Scientist: The binder covers a largely nonpolar patch of its target, made of a helical stretch, nearby loops and a bit of strand. The target is the PurS subunit of phosphoribosylformylglycinamidine synthase from Actinomycetota, and the binder is a 64-residue minibinder.

Target sequence: MRSSQVAILLTGHSDYSQMSIDLSQPLDLCEFSVTVEVRLREGIADPEGLTIQQALPALGFEGVSNVRVGKALRFVVTAHDENAARQQAQAMCERFLINPVIEDAVVHIVALGDCK

Starting binder sequence: SKEEKLKMLREIMEKATERFLKELEEIEKKGSSPEVQGEKVYLKSSFRNGQELLNQAIRTVENQ

The two are predicted to dock like this:
């Protein structure tokens, strides 16, 4: 957490050279490419998936089973590190991006550029 | 054959509709909470997408 930046902003006094920007810390924010794989929970019906599975033999494709349809959400998160980006993405899933009654989310993260 | 493939695809559509109606009925037994409404919205969308795919498959076979 970057509490030192908050302290600088709250005092309102111009003489904050020691607290203005904490230059002793590395560059603090990186961009992370996030993919959220949204999958149906076990036991939830998947009419689209079943339709694909059943139609494939008529189209000449044999030996396909267990078709399940899901979705992927792709976005960029600005965060201090991968763990922070992951925590933010997971919170977004829990609070907004998925319906937890019927869906699970798997979060995949790749740092962009020279971030670690 | 083409005729057999078309018959199979149309039968899949009929059975998918029967299954959808049964599944919808089961969800409605769970009540009317926001979570149940979300499940119903999902099921209807998934069924519609399946119908669109079947229509595309039928057109593909018809044009062979």
């Amino acid at each position: 957490m970057r509490s030192s930046q908050v302290a600088i902003l709250l005092t309102g006094h111009s003489d904050y050279s020691q607290m203005s920007i904490d230059l002793s810390q590395p560059l603090d924010l990186c961009e992370f490419s996030v993919t959220v794989e949204v999958r149906l929970r076990e036991g939830i019906a998947d009419p689209e998936g079943l339709t694909i599975q059943q139609a494939l033999p008529a189209l000449g494709f044999e030996g396909v089973s267990n078709v399940r349809v899901g979705k992927a959400l792709r976005f960029v998160v600005t965060a201090h590190d991968e763990n922070a980006a992951r925590q933010q993405a997971q919170a977004m899933c829990e609070r907004f991006l998925i319906n937890p009654v019927i869906e699970d989310a798997v979060v995949h993260i790749v740092a962009l550029g020279d971030c670690k | 054959s083409k005729e057999e493939k078309l018959k199979m695809l149309r039968e899949i559509m009929e059975k998918a509709t029967e299954r959808f109606l049964k599944e919808l009925e089961e969800i409605e037994k769970k009540g009317s909470s926001p979570e149940v409404q979300g499940e119903k919205v999902y099921l209807k969308s998934s069924f519609r997408n399946g119908q669109e795919l079947l229509n595309q498959a039928i057109r593909t076979v018809e044009n062979q």

Colleague: The structures and every effect on binding come from a model's predictions, not from measurements. The binder meets the target with its first and second helices. Each mutant is compared with the reference, the best design so far, beginning with the starting sequence.

Scientist: Take R19V with Y42R. In the binder's first helix, R19 rests on target L50. In the second, Y42 lies against target L40 and I102 and hydrogen-bonds to the backbone of A45.

Colleague: The pair is predicted to be damaging. R42 keeps the tyrosine's contacts, but V19 has no lasting partner, and binder E35 leaves target V101. Valine may be too short to reach L50, or arginine may suit the nonpolar site less well.

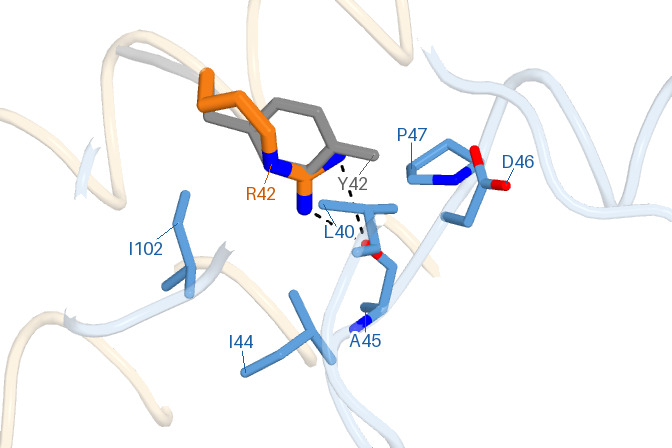
Y42R near target L40, A45 and I102, with the old side chain gray, the new one orange and target residues blue. These views use one predicted model apiece and draw its polar contacts as dashes; the text goes by what most predictions agree on, which may be fewer bonds.

Scientist: What about L9R with Y42D? Binder L9, in the first helix, sits against target A55 and A58, and Y42 spans L40, A45 and I102.

Colleague: This is predicted to be severely damaging, and the binder has no reliable placement. Both substitutions put charge against nonpolar surface, which probably costs hydration without supplying a partner.

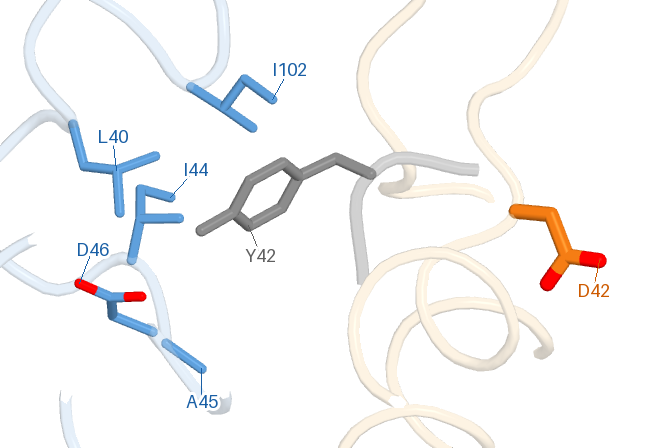
Y42D overlaid on the reference pose, near target L40, A45 and I102.

Scientist: And K5L with L43A? K5 in the first helix touches target A58, while L43 in the second covers target P47.

Colleague: The mutant is predicted to be damaging. L5 still meets A58, but A43 only grazes P47. Despite new contacts from binder I12 and F47, L9 loses target A55 and A58, and Y42 loses its hydrogen bond. A smaller side chain over the proline may let the binder shift.

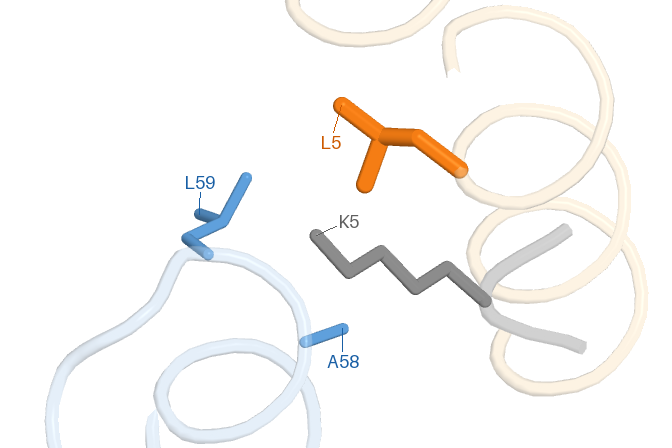
K5L beside target A58 and L59.

Scientist: Suppose the neighbors change together, as Y42I and L43Y. Y42 contacts target L40, A45 and I102, and L43 contacts P47.

Colleague: That combination is predicted to be damaging. Y43 reaches target A45 as well as P47, but I42 keeps only I102. Isoleucine's side chain cannot hydrogen-bond, and the added packing next door apparently does not compensate.

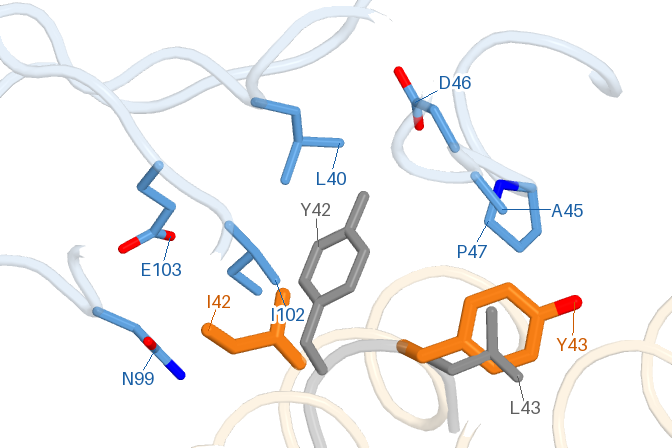
Y42I and L43Y near target L40, A45, P47 and I102.

Scientist: How does Y42L fare with N49K? Y42 has those same partners, and N49, further along the second helix, both touches and hydrogen-bonds to target E48.

Colleague: Together they are predicted to be damaging. L42 retains only target I102, and K49 lies against E48 without the hydrogen bond. Opposite charges look attractive, but a flexible lysine may be a poor replacement for a well-placed amide. Either loss could matter.

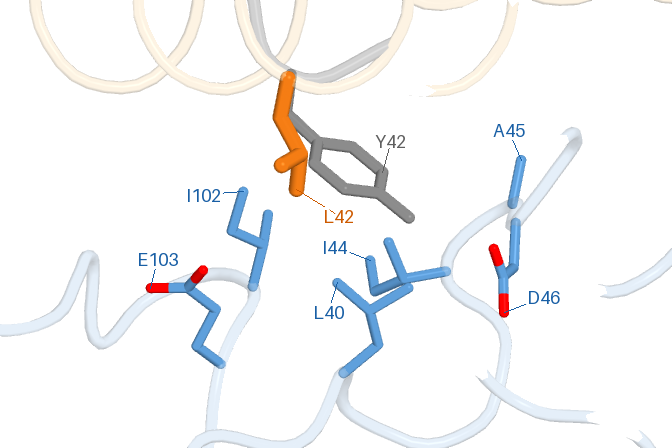
Y42L near target L40, A45 and I102.

Scientist: Consider L43T with A57L, both in the second helix. L43 rests on target P47, and A57 on target L59.

Colleague: These substitutions are predicted to be damaging. Both new residues keep their partners, yet binder K5 loses target A58, L9 loses A55, and Y42 no longer bonds to A45. The larger leucine or the smaller threonine may alter how the helices sit.

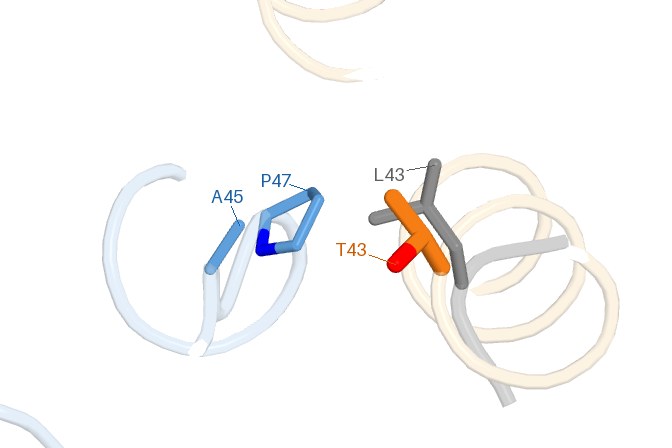
L43T beside target A45 and P47.

Scientist: What happens with I12V and E35D? I12 in the first helix meets target Q54, and E35 in the second meets target V101.

Colleague: This mutant is predicted to be advantageous, and it becomes the reference. Both shorter side chains keep their partners. Binder M8 gains target P57 and R19 hydrogen-bonds to Q54, while K5 eases away from A58. Trimming may allow a closer fit, though neither substitution can be credited alone.

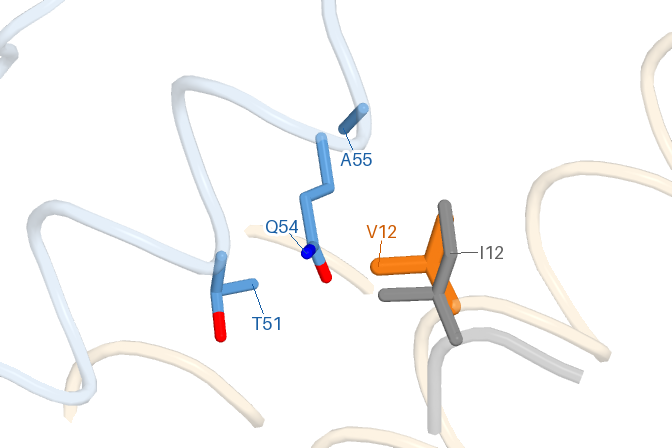
I12V near target T51, Q54 and A55.

Scientist: With those carried forward, what about K5Y and E39D? K5 now just brushes target A58, and E39 in the second helix lies on target I102.

Colleague: The effect is predicted to be strongly damaging, with no dependable binding arrangement. Aspartate brings its charge closer to the backbone and favors helices less than glutamate, while tyrosine adds bulk. Either might contribute, but the old contacts do not explain so large a drop.

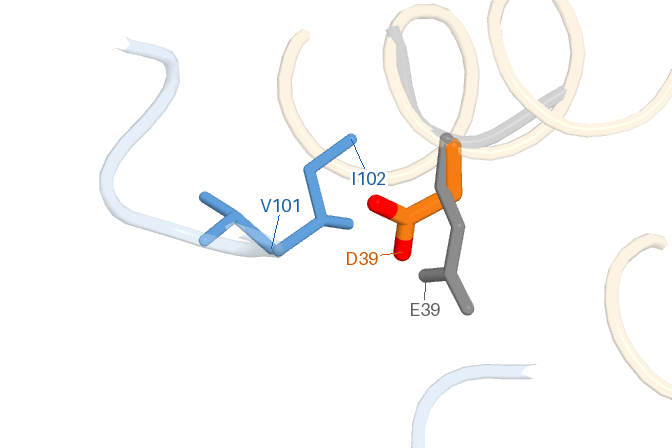
E39D overlaid on the reference pose, beside target V101 and I102.

Scientist: Then L9F with S46T? L9 covers target A55 and A58. S46, in the second helix, sits against target P47 and hydrogen-bonds to the backbone of E48.

Colleague: They are predicted to be severely damaging, leaving the binder's position uncertain. Threonine keeps a hydroxyl, but its extra methyl may crowd a close approach to the target backbone. Phenylalanine could likewise be too large for its site.

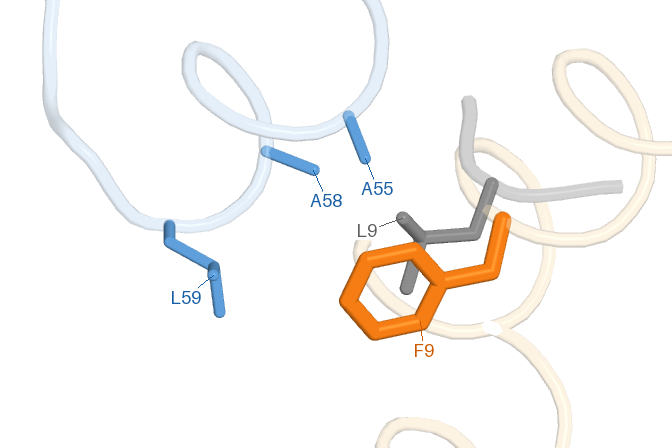
L9F near target A55, A58 and L59.

Scientist: How about D35Y with Y42M? D35 touches target V101. In this reference, Y42 contacts target L40, I44 and I102 and bonds to the A45 backbone.

Colleague: This pairing is predicted to be highly damaging. Y35 spreads over target N99, P100 and V101, while M42 keeps L40 and I102 but loses I44 and the hydrogen bond. Wider contact at binder position 35 is no guarantee of improvement, and the missing bond may be part of the cost.

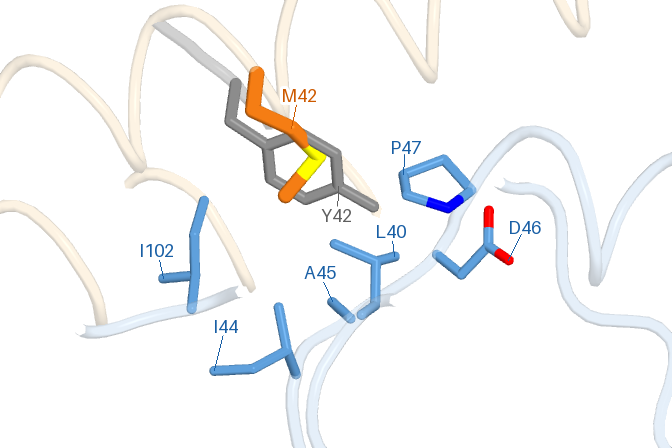
Y42M near target L40, I44, A45 and I102.

Scientist: Y42L comes up again, now with L54R. Y42 sits among target L40, I44, A45 and I102, and L54 in the second helix rests on target T51.

Colleague: The mutant is predicted to be severely damaging, and no convincing complex emerges. Leucine again removes the side chain's hydrogen-bonding group, and arginine may bury a charge against T51. The earlier Y42L mutant has a different background, so the steeper fall cannot be pinned on L54R.

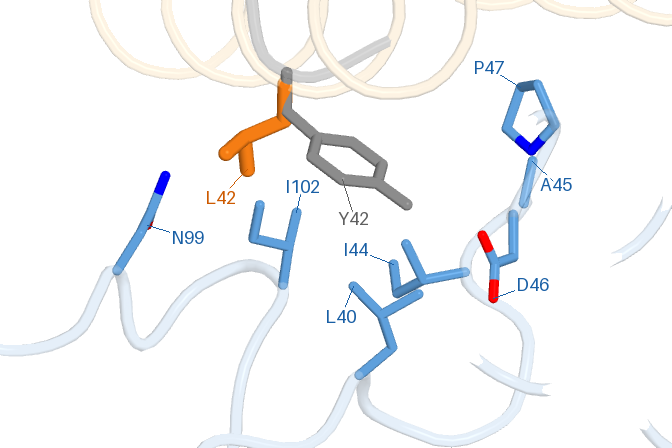
Y42L overlaid on the reference pose, near target L40, I44, A45 and I102.

Scientist: What of A16K and E23V in the first helix? A16 lightly touches target T51, and E23 skims target A45 and P47.

Colleague: Together they are predicted to be strongly damaging. K16 now presses on target T51 and V23 on A45, but binder L54 loses T51 and R19 loses its bond to Q54. The lysine may intrude where the binder already fits, displacing more useful contacts.

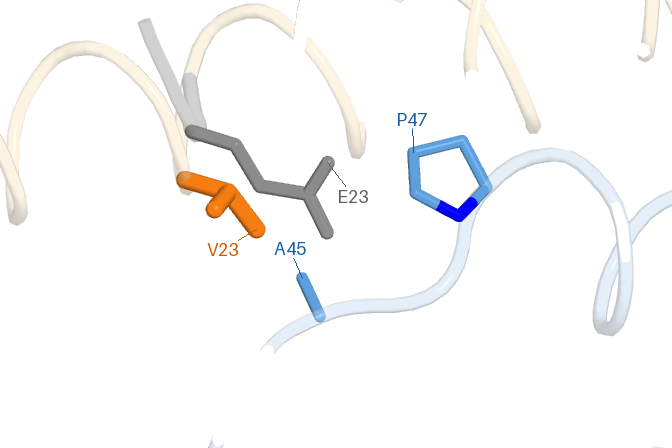
E23V beside target A45 and P47.

Scientist: And L43I with L53S, in the second helix? L43 covers target P47, while L53 lies against target E48 and I52.

Colleague: These are predicted to be tolerated, with about the same result as the reference, which stays. I43 holds P47, whereas S53 scarcely reaches its partners. Binder K5 gains target A58, T60 gains L59, and E39 moves from I102 to V101. The packing of L53 seems dispensable here, perhaps because other contacts compensate.

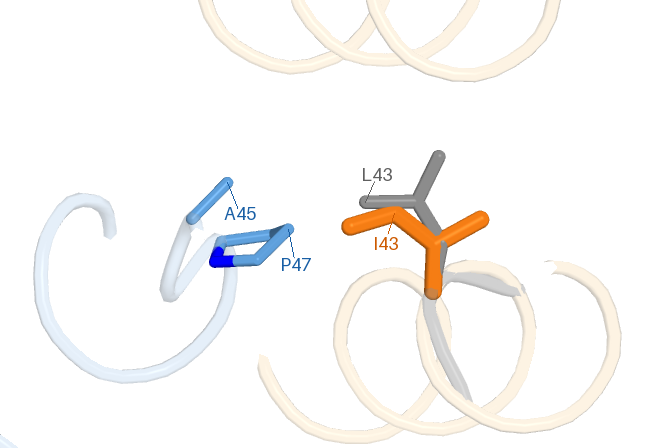
L43I beside target A45 and P47.

Scientist: Take M8W with S46Y. M8 in the first helix rests on target P57 and A58, and S46 meets target P47 and the E48 backbone.

Colleague: This is predicted to be severely damaging, with no trustworthy docking position. Both substitutions add large rings. Tyrosine would hold its hydroxyl far from where serine's sits, so crowding and a lost bond are plausible, although tryptophan could also contribute.

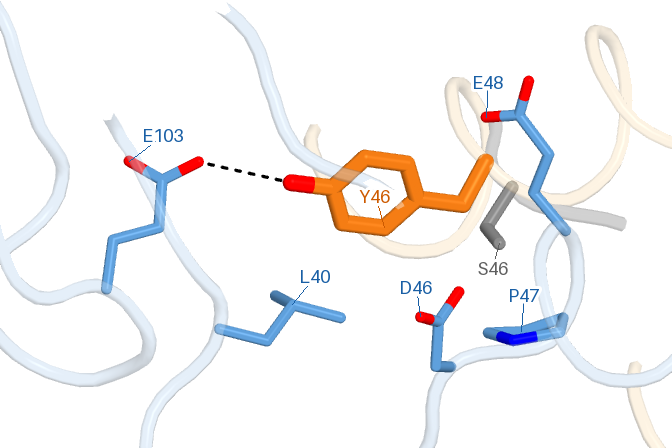
S46Y near target D46, P47 and E48.

Scientist: What about S46Q with F47M? S46 has its contact with target P47 and its bond to E48, while neighboring binder F47 only grazes P47.

Colleague: The pair is predicted to be heavily damaging, and the binder again lacks a reliable placement. Glutamine can hydrogen-bond but may be too long. Threonine, tyrosine and glutamine all exceed serine in size, which suggests limited room, though each comes with another substitution.

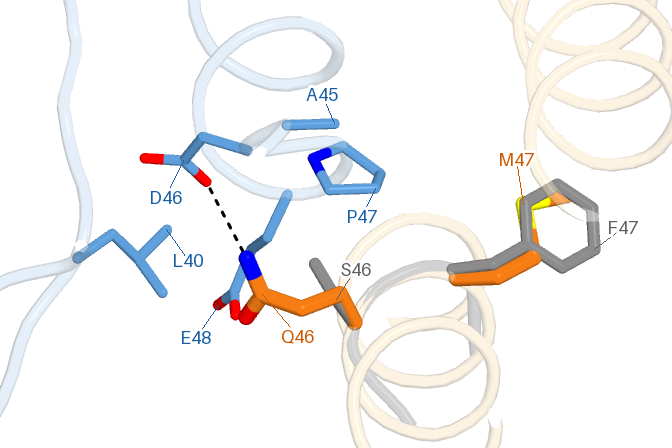
S46Q and F47M near target D46, P47 and E48.

Scientist: And G38A with Y42H? G38 in the second helix brushes target N99, and Y42 contacts target L40, I44 and I102 and bonds to A45.

Colleague: This mutant is predicted to be advantageous, and it becomes the reference. H42 keeps target L40, I102 and the backbone bond, though not I44, while A38 still only brushes N99. Binder R19 loses its bond to target Q54, E39 leaves I102, and A57 leaves L59, so added contacts do not explain the gain. Histidine offers a compact hydrogen-bonding ring, and alanine may steady the helix better than glycine.

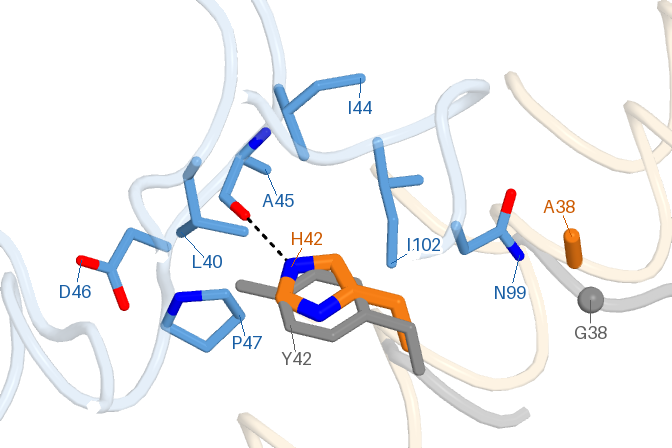
Y42H and G38A near target L40, A45, N99 and I102.

Scientist: Which design is best overall?

Colleague: That one, carrying I12V, E35D, G38A and Y42H. It is predicted to be far better than the start, with a confidently modelled interface.

Final binder sequence: SKEEKLKMLREVMEKATERFLKELEEIEKKGSSPDVQAEKVHLKSSFRNGQELLNQAIRTVENQ

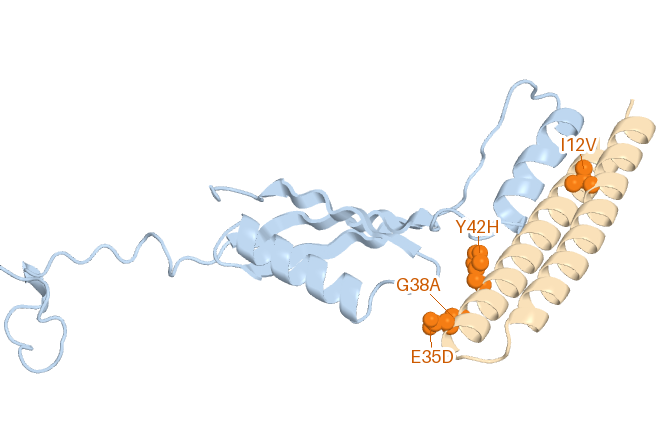
The whole final complex, with the target pale blue, the binder pale orange and the side chains that differ from the start as orange spheres.

Scientist: So what does this target want from a binder?

Colleague: The predictions favor close nonpolar packing with hydrogen bonds to the target's backbone, though paired substitutions make each preference an inference. At binder position 42 they favor a ring that covers target L40 and I102 and bonds to A45, as histidine does. Arginine keeps those contacts, yet its mutant fares worse. At binder 46 they favor a small serine bonding to target E48, supported by asparagine at 49 and leucine or isoleucine at 43 over target P47.

Along the target helix, they favor binder M8 and L9 against A58, V12 against Q54, R19 against L50, and L54 against T51. Short side chains suit binder positions 16, 35 and 38, while 53 appears more forgiving. The predictions argue against enlarging binder residue 46, giving up the hydrogen bond at 42, placing charges at 9, 16 or 54, and adding bulk merely to touch more of the target.